Recognition of an HxlR family regulator by an antibody Fv

The target is a transcriptional regulator of the HxlR family from Bacillales, possibly a single domain of it.

Target sequence: MATFLYQDRTFECPVQLSMNVIMGKWKVLVLWHVLRRPRRYGELKRLIQGISHKVLAETLKSLEEDGFLLRIDFHENPPHVEYQLTDQGRELEPVLLALQQWGMRYKTESLT

Starting antibody: VH: EVQLVESGGGLIQPGGSLRLSCAASGLTLRDHYMSWVRQAPGKGLEWVSVILYSGITLYADSVKGRFTISRDNSKNTLYLQMNSLRAEDTAVYYCARLLSPRGSWGQGTLVTVSS VL: DIQMTQSPSSLSASVGDRVTITCQASQDIFFFLNWYQQKPGKAPKLLIYDADILETGVPSRFSGSGSGTDFTFTISSLQPEDIATYYCQQDFVFPWTFGQGTRLEIK

Predicted complex (target, then binder):
């Protein structure tokens, strides 16, 4: 099987690269919730059961540094900060939608 | 302030076609999931269609193959092309941003399909 | 498709009463449940999203609770201006679906 390089990392196929970008127990969940609409930190903490404050903060920072999320401060009182997808993050929409649709079909067929 | 203003409704015979428009101000349509929702007279709300960020479109089964949602980003306008209209398509049609926060609905435009 | 079933279909109550409306999803929708108010002749207005979060500007007498398949909408003390039809709606998976509505009247 042929391998290829992308950003000095070795990959065996494009799907492996995609998984490396979005893979992580928490990254895909954050992306999925923010894809649907902008989210405050507290909303994400509530929606992603079992995530610690530390891990959520690290995950948000990682996605922001990788160019998928943008942190928006509305400069309101009380403070209003939201996370939203960047244009690059929105390019994941067809991928996340396909995963969701397949997962729902898989659940239905596996349970029937 | 977000405003969504629908137009293009009216009376049409079964089998006919109609195009609805939704002019948006105060938001950029491309940045939001934008939907059409309809309500038959005296009835409940029915989601009809959505256009996603990437331009992917999704439809309720009742309208698949007959209706087409689209947007013109240069005019900041959402459209619903309705073909092969049936009496059961009679409803007020709303243009809406359904996902909160800052969800928004237009005033609606009435489509009547009757002989 | 996820079916949303509201109960009751209609109800009458007096000003000051506590009003409760329920919504049941045919599948687990986690917290992806919204509540809308529609006054006669008007477009729907979002009151509650994510099952229990009040939209900006919504009076605190409105509340929501629940998760999974069973959800509750409550008006703690009914006011005359709350005459409306109330809808639940899931936004978990497409197609998005609404409950059939609950018409609320004042006695």
């Amino acid at each position: 099987m042929a391998t290829f390089l992308y950003q000095d990392r070795t990959f065996e196929c494009p799907v492996q690269l995609s998984m490396n970008v979005i893979m992580g127990k928490w990254k895909v969940l954050v992306l999925w919730h923010v894809l649907r609409r902008p989210r405050r930190y507290g909303e994400l903490k509530r929606l992603i059961q079992g995530i610690s404050h530390k891990v959520l903060a690290e995950t948000l920072k990682s996605l922001e540094e990788d160019g998928f999320l943008l942190r928006i401060d509305f400069h309101e009182n009380p403070p209003h900060v939201e996370y939203q997808l960047t244009d690059q993050g929105r390019e994941l929409e067809p991928v996340l939608l396909a995963l969701q649709q397949w997962g729902m079909r898989y659940k239905t067929e596996s349970l029937t | 302030e977000v405003q969504l203003v629908e137009s293009g409704g009216g009376l049409i015979q079964p089998g006919g076609s109609l195009r609805l428009s939704c002019a948006a101000s105060g938001l950029t349509l491309r940045d939001h999931y934008m939907s059409w929702v309809r309500q038959a007279p005296g009835k409940g709300l029915e989601w009809v269609s959505v256009i996603l960020y990437s331009g992917i479109t999704l439809y309720a089964d009742s309208v698949k193959g007959r209706f087409t949602i689209s947007r013109d980003n240069s005019k900041n306008t959402l459209y619903l092309q309705m073909n092969s209209l049936r009496a059961e398509d009679t409803a007020v049609y709303y243009c809406a941003r359904l996902l909160s926060p800052r969800g928004s609905w237009g005033q609606g435009t009435l489509v009547t399909v009757s002989s | 498709d996820i079916q949303m079933t509201q109960s009751p279909s209609s109800l009458s109550a007096s000003v000051g009463d506590r009003v409760t409306i329920t919504c049941q999803a045919s599948q687990d929708i986690f917290f992806f449940l919204n509540w809308y108010q529609q006054k006669p002749g008007k477009a729907p207005k979002l009151l509650i999203y994510d099952a229990d979060i009040l939209e900006t500007g919504v009076p605190s007498r409105f509340s929501g609770s629940g998760s999974g398949t069973d959800f509750t909408f409550t008006i703690s003390s009914l006011q005359p201006e709350d005459i409306a039809t109330y809808y639940c709606q899931q936004d978990f998976v497409f197609p998005w679906t609404f409950g059939q509505g609950t018409r609320l009247e004042i006695k």

The site is largely helical. On the target, arginines R36, R37, R39 and R46 form a basic stretch, E93 lies among L35, R90 and P94, and W32 and M104 offer nonpolar surface. Numbering runs sequentially along each chain. Every structure and outcome here reflects a computational prediction of the interface, and none comes from experiment. Each variant is built on and compared with the best design so far, the incumbent.

With heavy S54T + L99P and light D52F + F92L, predicted binding is improved. Heavy T54 keeps the serine's hydrogen bonds to target E93 and now rests against it, while heavy P99 draws back from target R36 and R37. Light F52 trades a salt bridge with target R46 for packing. Light L92 preserves the phenylalanine's contacts with target W32, Q100 and M104, and light D28 and F30 newly reach target K107. No swap can be credited alone, and all pass into the new incumbent.

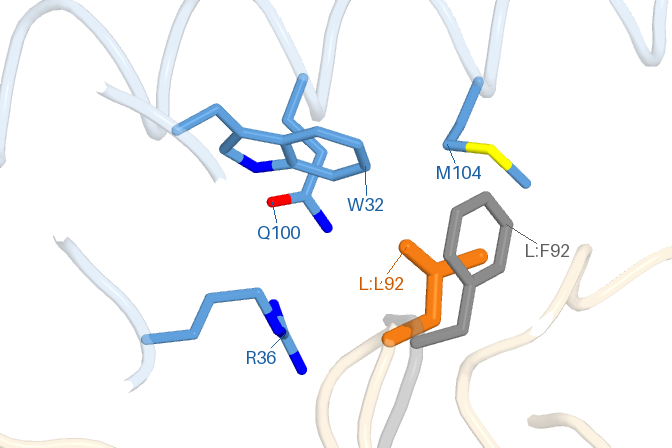
Light F92L near target W32, R36, Q100 and M104, with the old side chain gray, the new one orange and target residues blue. Only one of the repeated predictions is pictured each time, with dashes for its possible hydrogen bonds; only those that persist from model to model count as bonds in the text.

Light F32S + F52M + D91S + L92V ranks lower. Serine gives up the contact light F32 makes with target H33 and R36, and the shorter light V92 no longer reaches target W32 or M104. Light S91 reduces a salt bridge with target R36 to hydrogen bonding, while light M52 still lies against target R46. Lost nonpolar surface and charge pairing probably both matter.

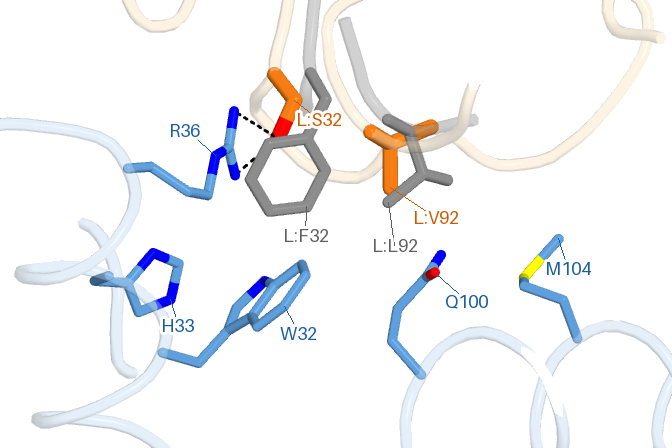
Light L92V and F32S with target W32, H33, R36, Q100 and M104.

Heavy I56F with light Q27N + F31N + I53T underperforms in silico. Heavy 56 loses its hold on target P94, and light 53 goes from lying against target E43 to grazing it. Light 27 and 31 are marginal before and after, which suggests that the isoleucines supply the more useful packing.

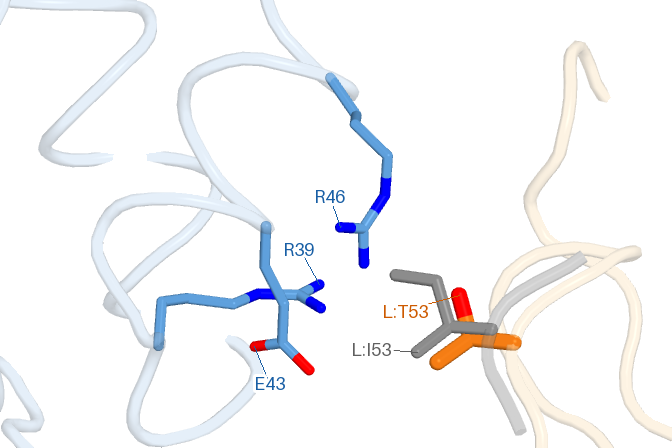
Light I53T beside target R39, E43 and R46.

For heavy L52R + T54Y + P99Y and light Y49T, predicted affinity falls sharply. Heavy R52 gains a salt bridge to target E93, but the bulky heavy Y54 turns toward target D87, R90 and E91, and the hydrogen bonds from heavy 53 and 54 to E93 disappear. Light T49 keeps target R37 but loses E43, and heavy Y99 meets target R36. The new ion pair apparently cannot repay these losses.

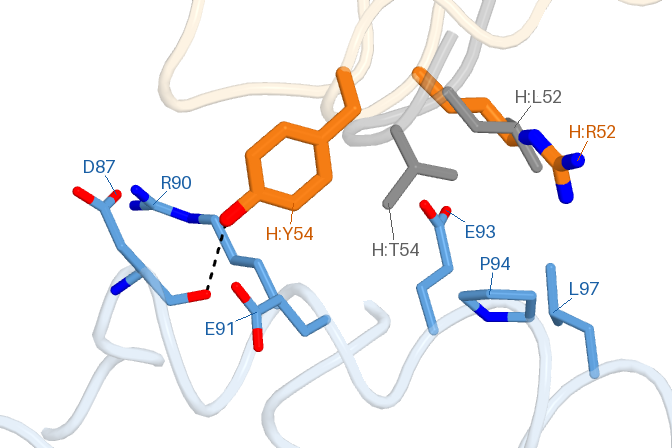
Heavy T54Y and L52R among target D87, R90, E91, E93, P94 and L97.

Heavy Y53N + S100V with light D50E + L92Y is predicted to be highly damaging. The variant cannot be placed reliably, so only the old contacts offer clues. Heavy Y53 spans target L35, R90 and E93, a surface that asparagine is probably too small to cover. The swaps also alter light D50's partnership with target R39 and light L92's fit against target W32 and M104.

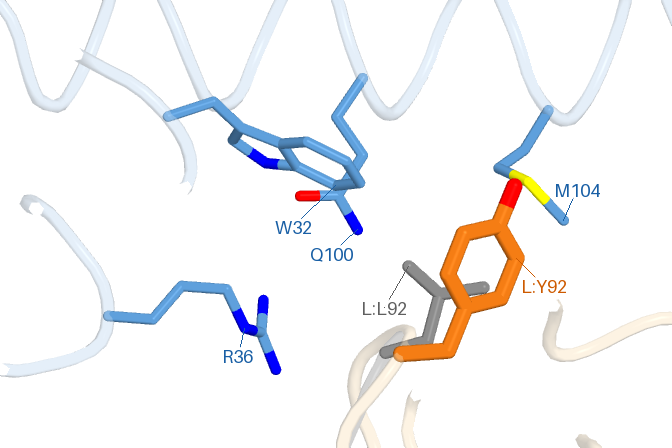
Light L92Y laid onto the earlier design's pose, with target W32, R36, Q100 and M104.

Predicted binding is greatly reduced by heavy D31Q + T54K and light D28W + D50L. Again no dependable binding geometry emerges. In the incumbent, heavy D31, light D28 and light D50 pair with target R90, K107 and R39, respectively. Removing these acids while adding a lysine plausibly spoils the match to an arginine-rich surface.

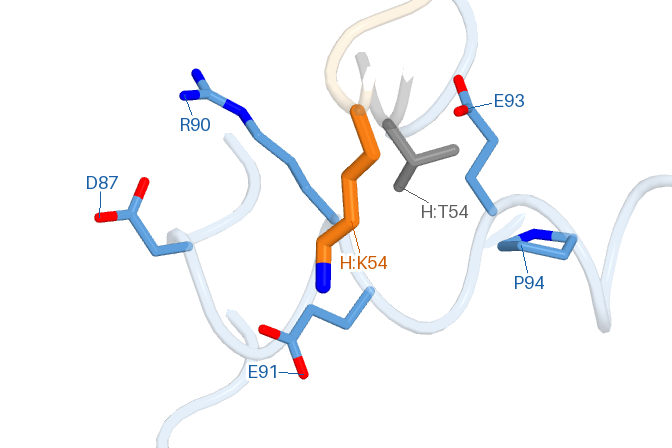
Heavy T54K superimposed on the earlier design's pose, near target D87, R90, E91, E93 and P94.

The variant carrying heavy D31Y + Y53S + R102A and light D50E ranks lower. Heavy Y31 stays against target R90 without the salt bridge, and heavy S53 hydrogen bonds to target E93 but covers none of the tyrosine's surface. Heavy A102 forfeits the ion pair with target E82. Light E50 bridges both target R36 and R39, so the cost more likely lies in the heavy chain.

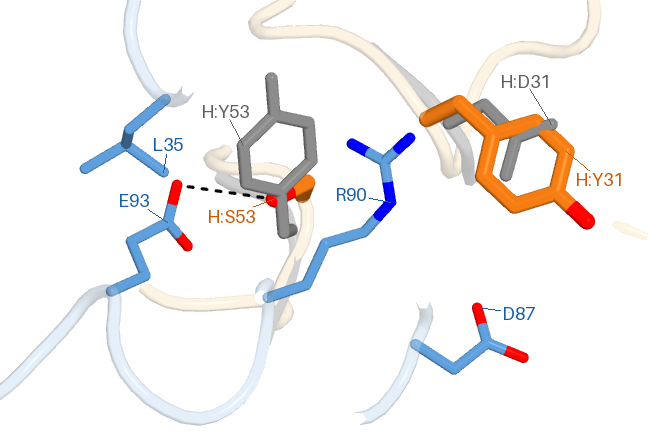
Heavy Y53S and D31Y with target L35, D87, R90 and E93.

Heavy Y53G with light D28N + D50S + L92M underperforms badly in silico. Its placement is too uncertain for new contacts to be read. Glycine removes the ring that covers target L35 and R90, and neutral side chains at light 28 and 50 cannot form salt bridges with target K107 and R39, a likely double penalty.

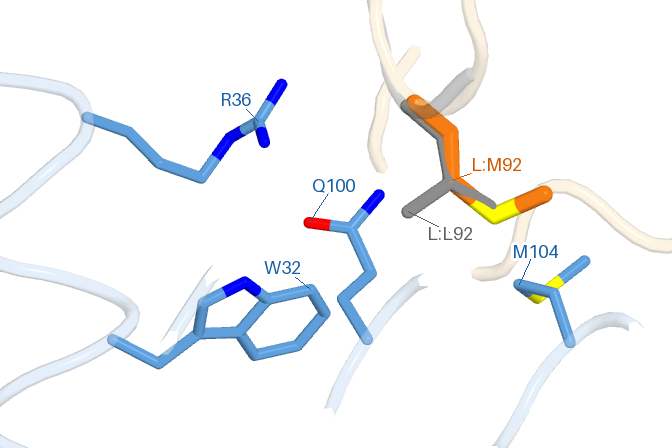
Light L92M laid onto the earlier design's pose, beside target W32, R36, Q100 and M104.

Light E55D alone leaves predicted binding essentially unchanged. The glutamate only brushes target R37, and the shorter aspartate makes no lasting contact, though light D50 picks up a salt bridge to R37. The position seems peripheral, and the swap is not retained.

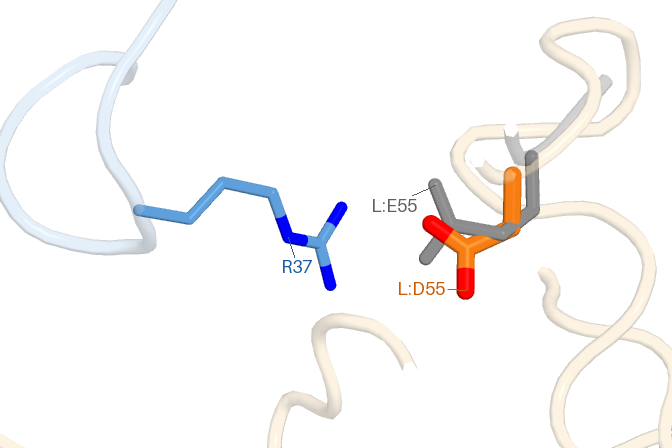
Light E55D near target R37.

Heavy Y33M is predicted to be tolerated, with no clear gain. Tyrosine touches and hydrogen bonds to target E93, whereas methionine settles against target L35. Either this hydrogen bond is dispensable or the nonpolar contact compensates for it. The incumbent stands.

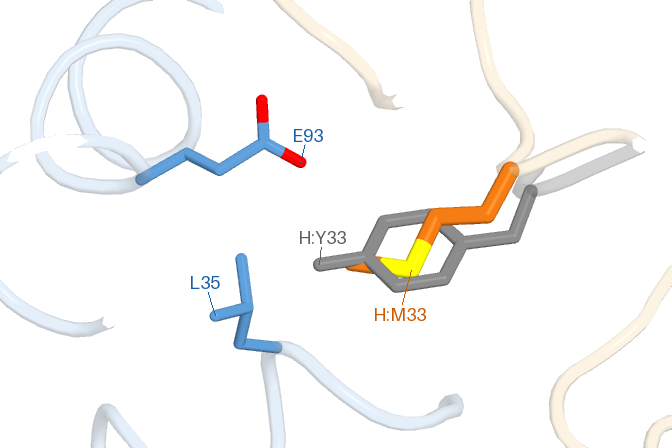
Heavy Y33M with target L35 and E93.

With heavy P99Q + R102Y and light F30S + F31I, predicted affinity holds about level. Heavy Y102 replaces the salt bridge to target E82 with hydrogen bonds to H80 and E82, and heavy Q99 meets target R36. Light S30 lets go of target K107, while light 31 remains marginal. Gains and losses may cancel, and nothing is carried forward.

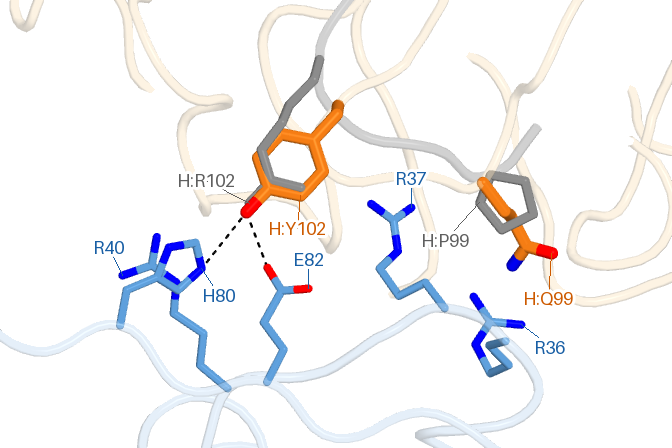
Heavy R102Y and P99Q among target R36, R37, R40, H80 and E82.

Heavy D31S + Y33L + R102N with light Y49F reduces predicted binding. The salt bridges from heavy 31 to target R90 and from heavy 102 to target E82 vanish, and heavy L33 scarcely reaches target E93. Light F49 still lies against target R37 and E43 but lacks the hydroxyl that bonds to E43. Each swap removes a polar interaction, and the losses probably accumulate.

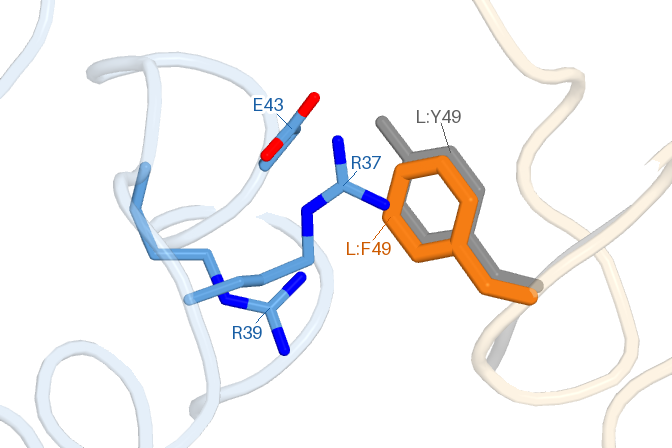
Light Y49F beside target R37, R39 and E43.

Heavy I56M + S100Y with light Y49W + D91Q ranks far lower. The new rings add contact, heavy Y100 with target R37 and P38, and light W49 with target R39. However, light 49 loses its hydrogen bond to target E43, light Q91 gives up the aspartate's grip on target R36, and heavy M56 leaves target P94. Heavy R102 also parts from target E82. Extra surface seems a poor substitute for these interactions.

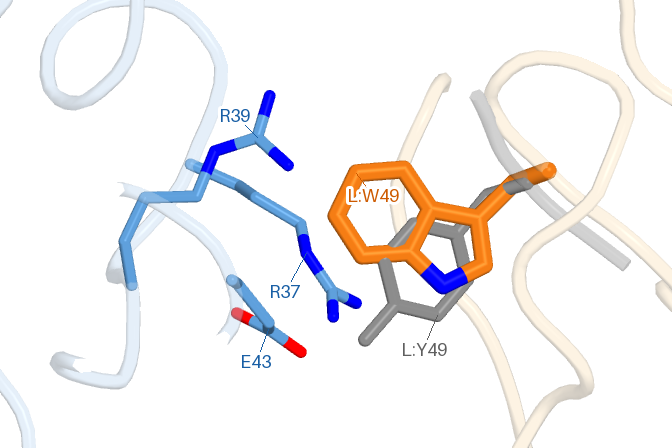
Light Y49W with target R37, R39 and E43.

Predicted affinity falls steeply with heavy D31F + Y53N and light Y49D + D91S. No trustworthy complex is obtained. The swaps remove the acids facing target R90 and R36, along with the tyrosine rings against target L35 and R37. Light D49 would also put a negative charge near target E43, where repulsion is possible.

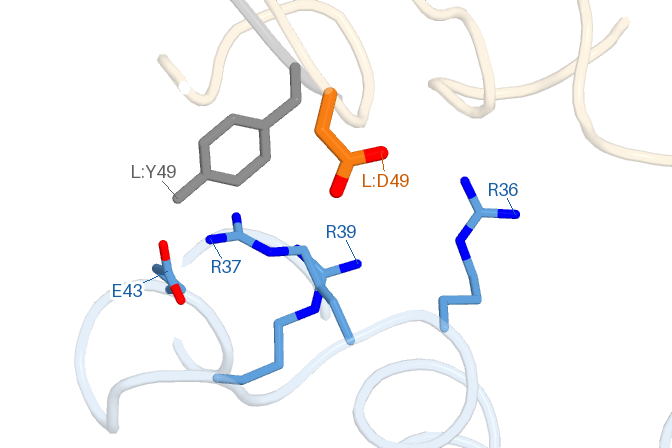
Light Y49D near target R36, R37, R39 and E43.

Heavy L58P outperforms the incumbent in silico. Neither leucine nor proline makes sustained contact with the target, and heavy Y53 even loses its hydrogen bond to the backbone of target L35. The contacts do not explain the gain, although proline might stiffen this end of CDR-H2. The variant becomes the incumbent.

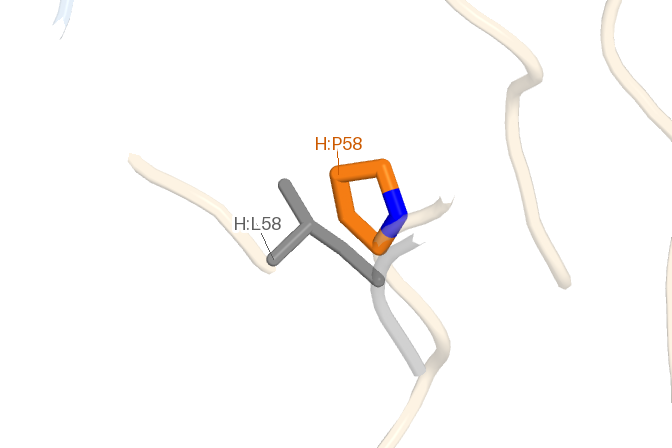
Heavy L58P, with no target residue close enough to be drawn.

Heavy Y33I + L52F with light F32Y + D50L is predicted to be severely damaging. Light L50 keeps contact with target L47 but cannot pair with R39, and light D91 loses a salt bridge to target R37. Heavy I33 gives up target E93. Heavy F52 reaches target L97, and light Y32 trades contact with target H33 for a hydrogen bond to W32, but these additions apparently fail to offset the polar losses.

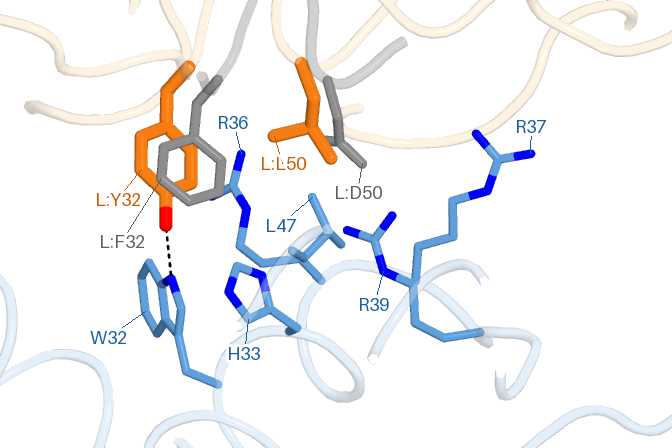
Light F32Y and D50L among target W32, H33, R36, R37, R39 and L47.

Heavy Y33W + S100Y with light F31I + E55D is predicted to be advantageous. Heavy W33 combines what tyrosine and methionine offer separately, a hydrogen bond to target E93 and packing against L35. Heavy Y100 rests on target P38, where serine only skims R37. The light swaps hardly engage the target, so the heavy rings are the likelier cause, although neither is tested alone and heavy S100Y also occurs in a much poorer variant. The whole set enters the incumbent.

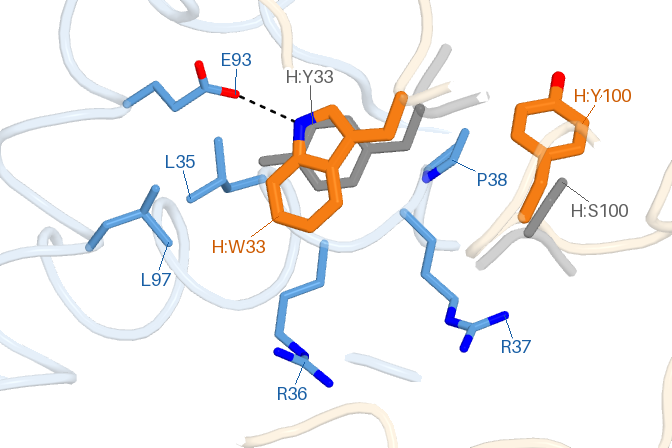
Heavy Y33W and S100Y with target L35, R36, R37, P38, E93 and L97.

Heavy L52F + Y53W + R102I with light D28E ranks much lower. The larger rings extend their reach, heavy F52 to target L97 and heavy W53 to target L85. Yet heavy I102 abandons target E82, light E28 touches target K107 without a salt bridge, and light T56 loses a hydrogen bond to target R40. Lost polar contacts, perhaps with crowding in CDR-H2, may explain the drop.

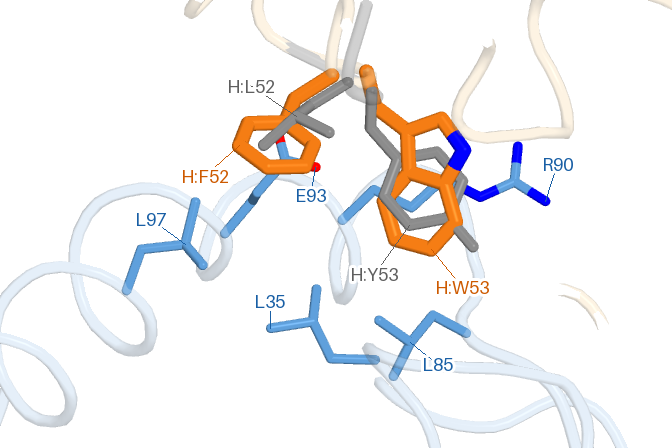
Heavy Y53W and L52F among target L35, L85, R90, E93 and L97.

The best design carries heavy Y33W + S54T + L58P + L99P + S100Y and light F31I + D52F + E55D + F92L. It ranks far higher than the start, and its interface is predicted with confidence.

Final antibody: VH: EVQLVESGGGLIQPGGSLRLSCAASGLTLRDHWMSWVRQAPGKGLEWVSVILYTGITPYADSVKGRFTISRDNSKNTLYLQMNSLRAEDTAVYYCARLPYPRGSWGQGTLVTVSS VL: DIQMTQSPSSLSASVGDRVTITCQASQDIFIFLNWYQQKPGKAPKLLIYDAFILDTGVPSRFSGSGSGTDFTFTISSLQPEDIATYYCQQDLVFPWTFGQGTRLEIK

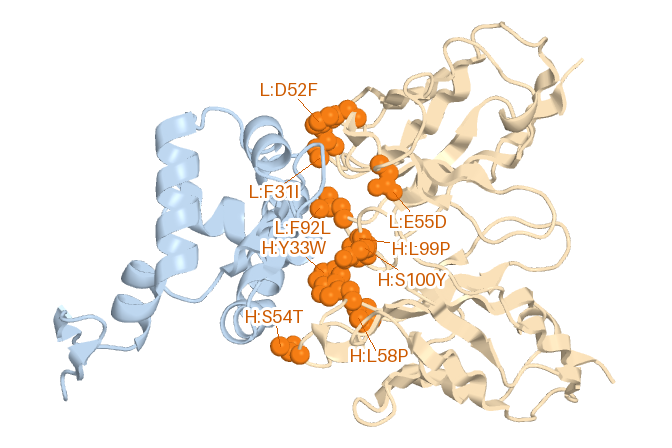
The whole final complex, with the target pale blue, the antibody pale orange and side chains that differ from the start as orange spheres.

The predictions favor a binder that meets this target's basic residues with well-placed acids: heavy D31 for target R90, and light D28, D50 and D91 for target K107, R39 and R36. Around target E93 and L35, they favor tryptophan at heavy 33, leucine at 52, tyrosine at 53 and a small hydroxyl side chain at 54, with heavy I56 against target P94. Heavy 102 does best with a long polar partner for target E82, either arginine or tyrosine. Proline at heavy 58 helps without touching the target.

In the light chain, the preferred side chains are tyrosine at 49, offering a ring to target R37 and a hydroxyl to E43, and nonpolar F32 and L92 around target W32, H33 and M104. The predictions discourage neutralizing the paired acids, shrinking heavy Y53 or light F32, and adding bulk at heavy 52 or 54 or at the expense of existing polar bonds. Because most swaps come in groups, these preferences are inferences from recurring patterns.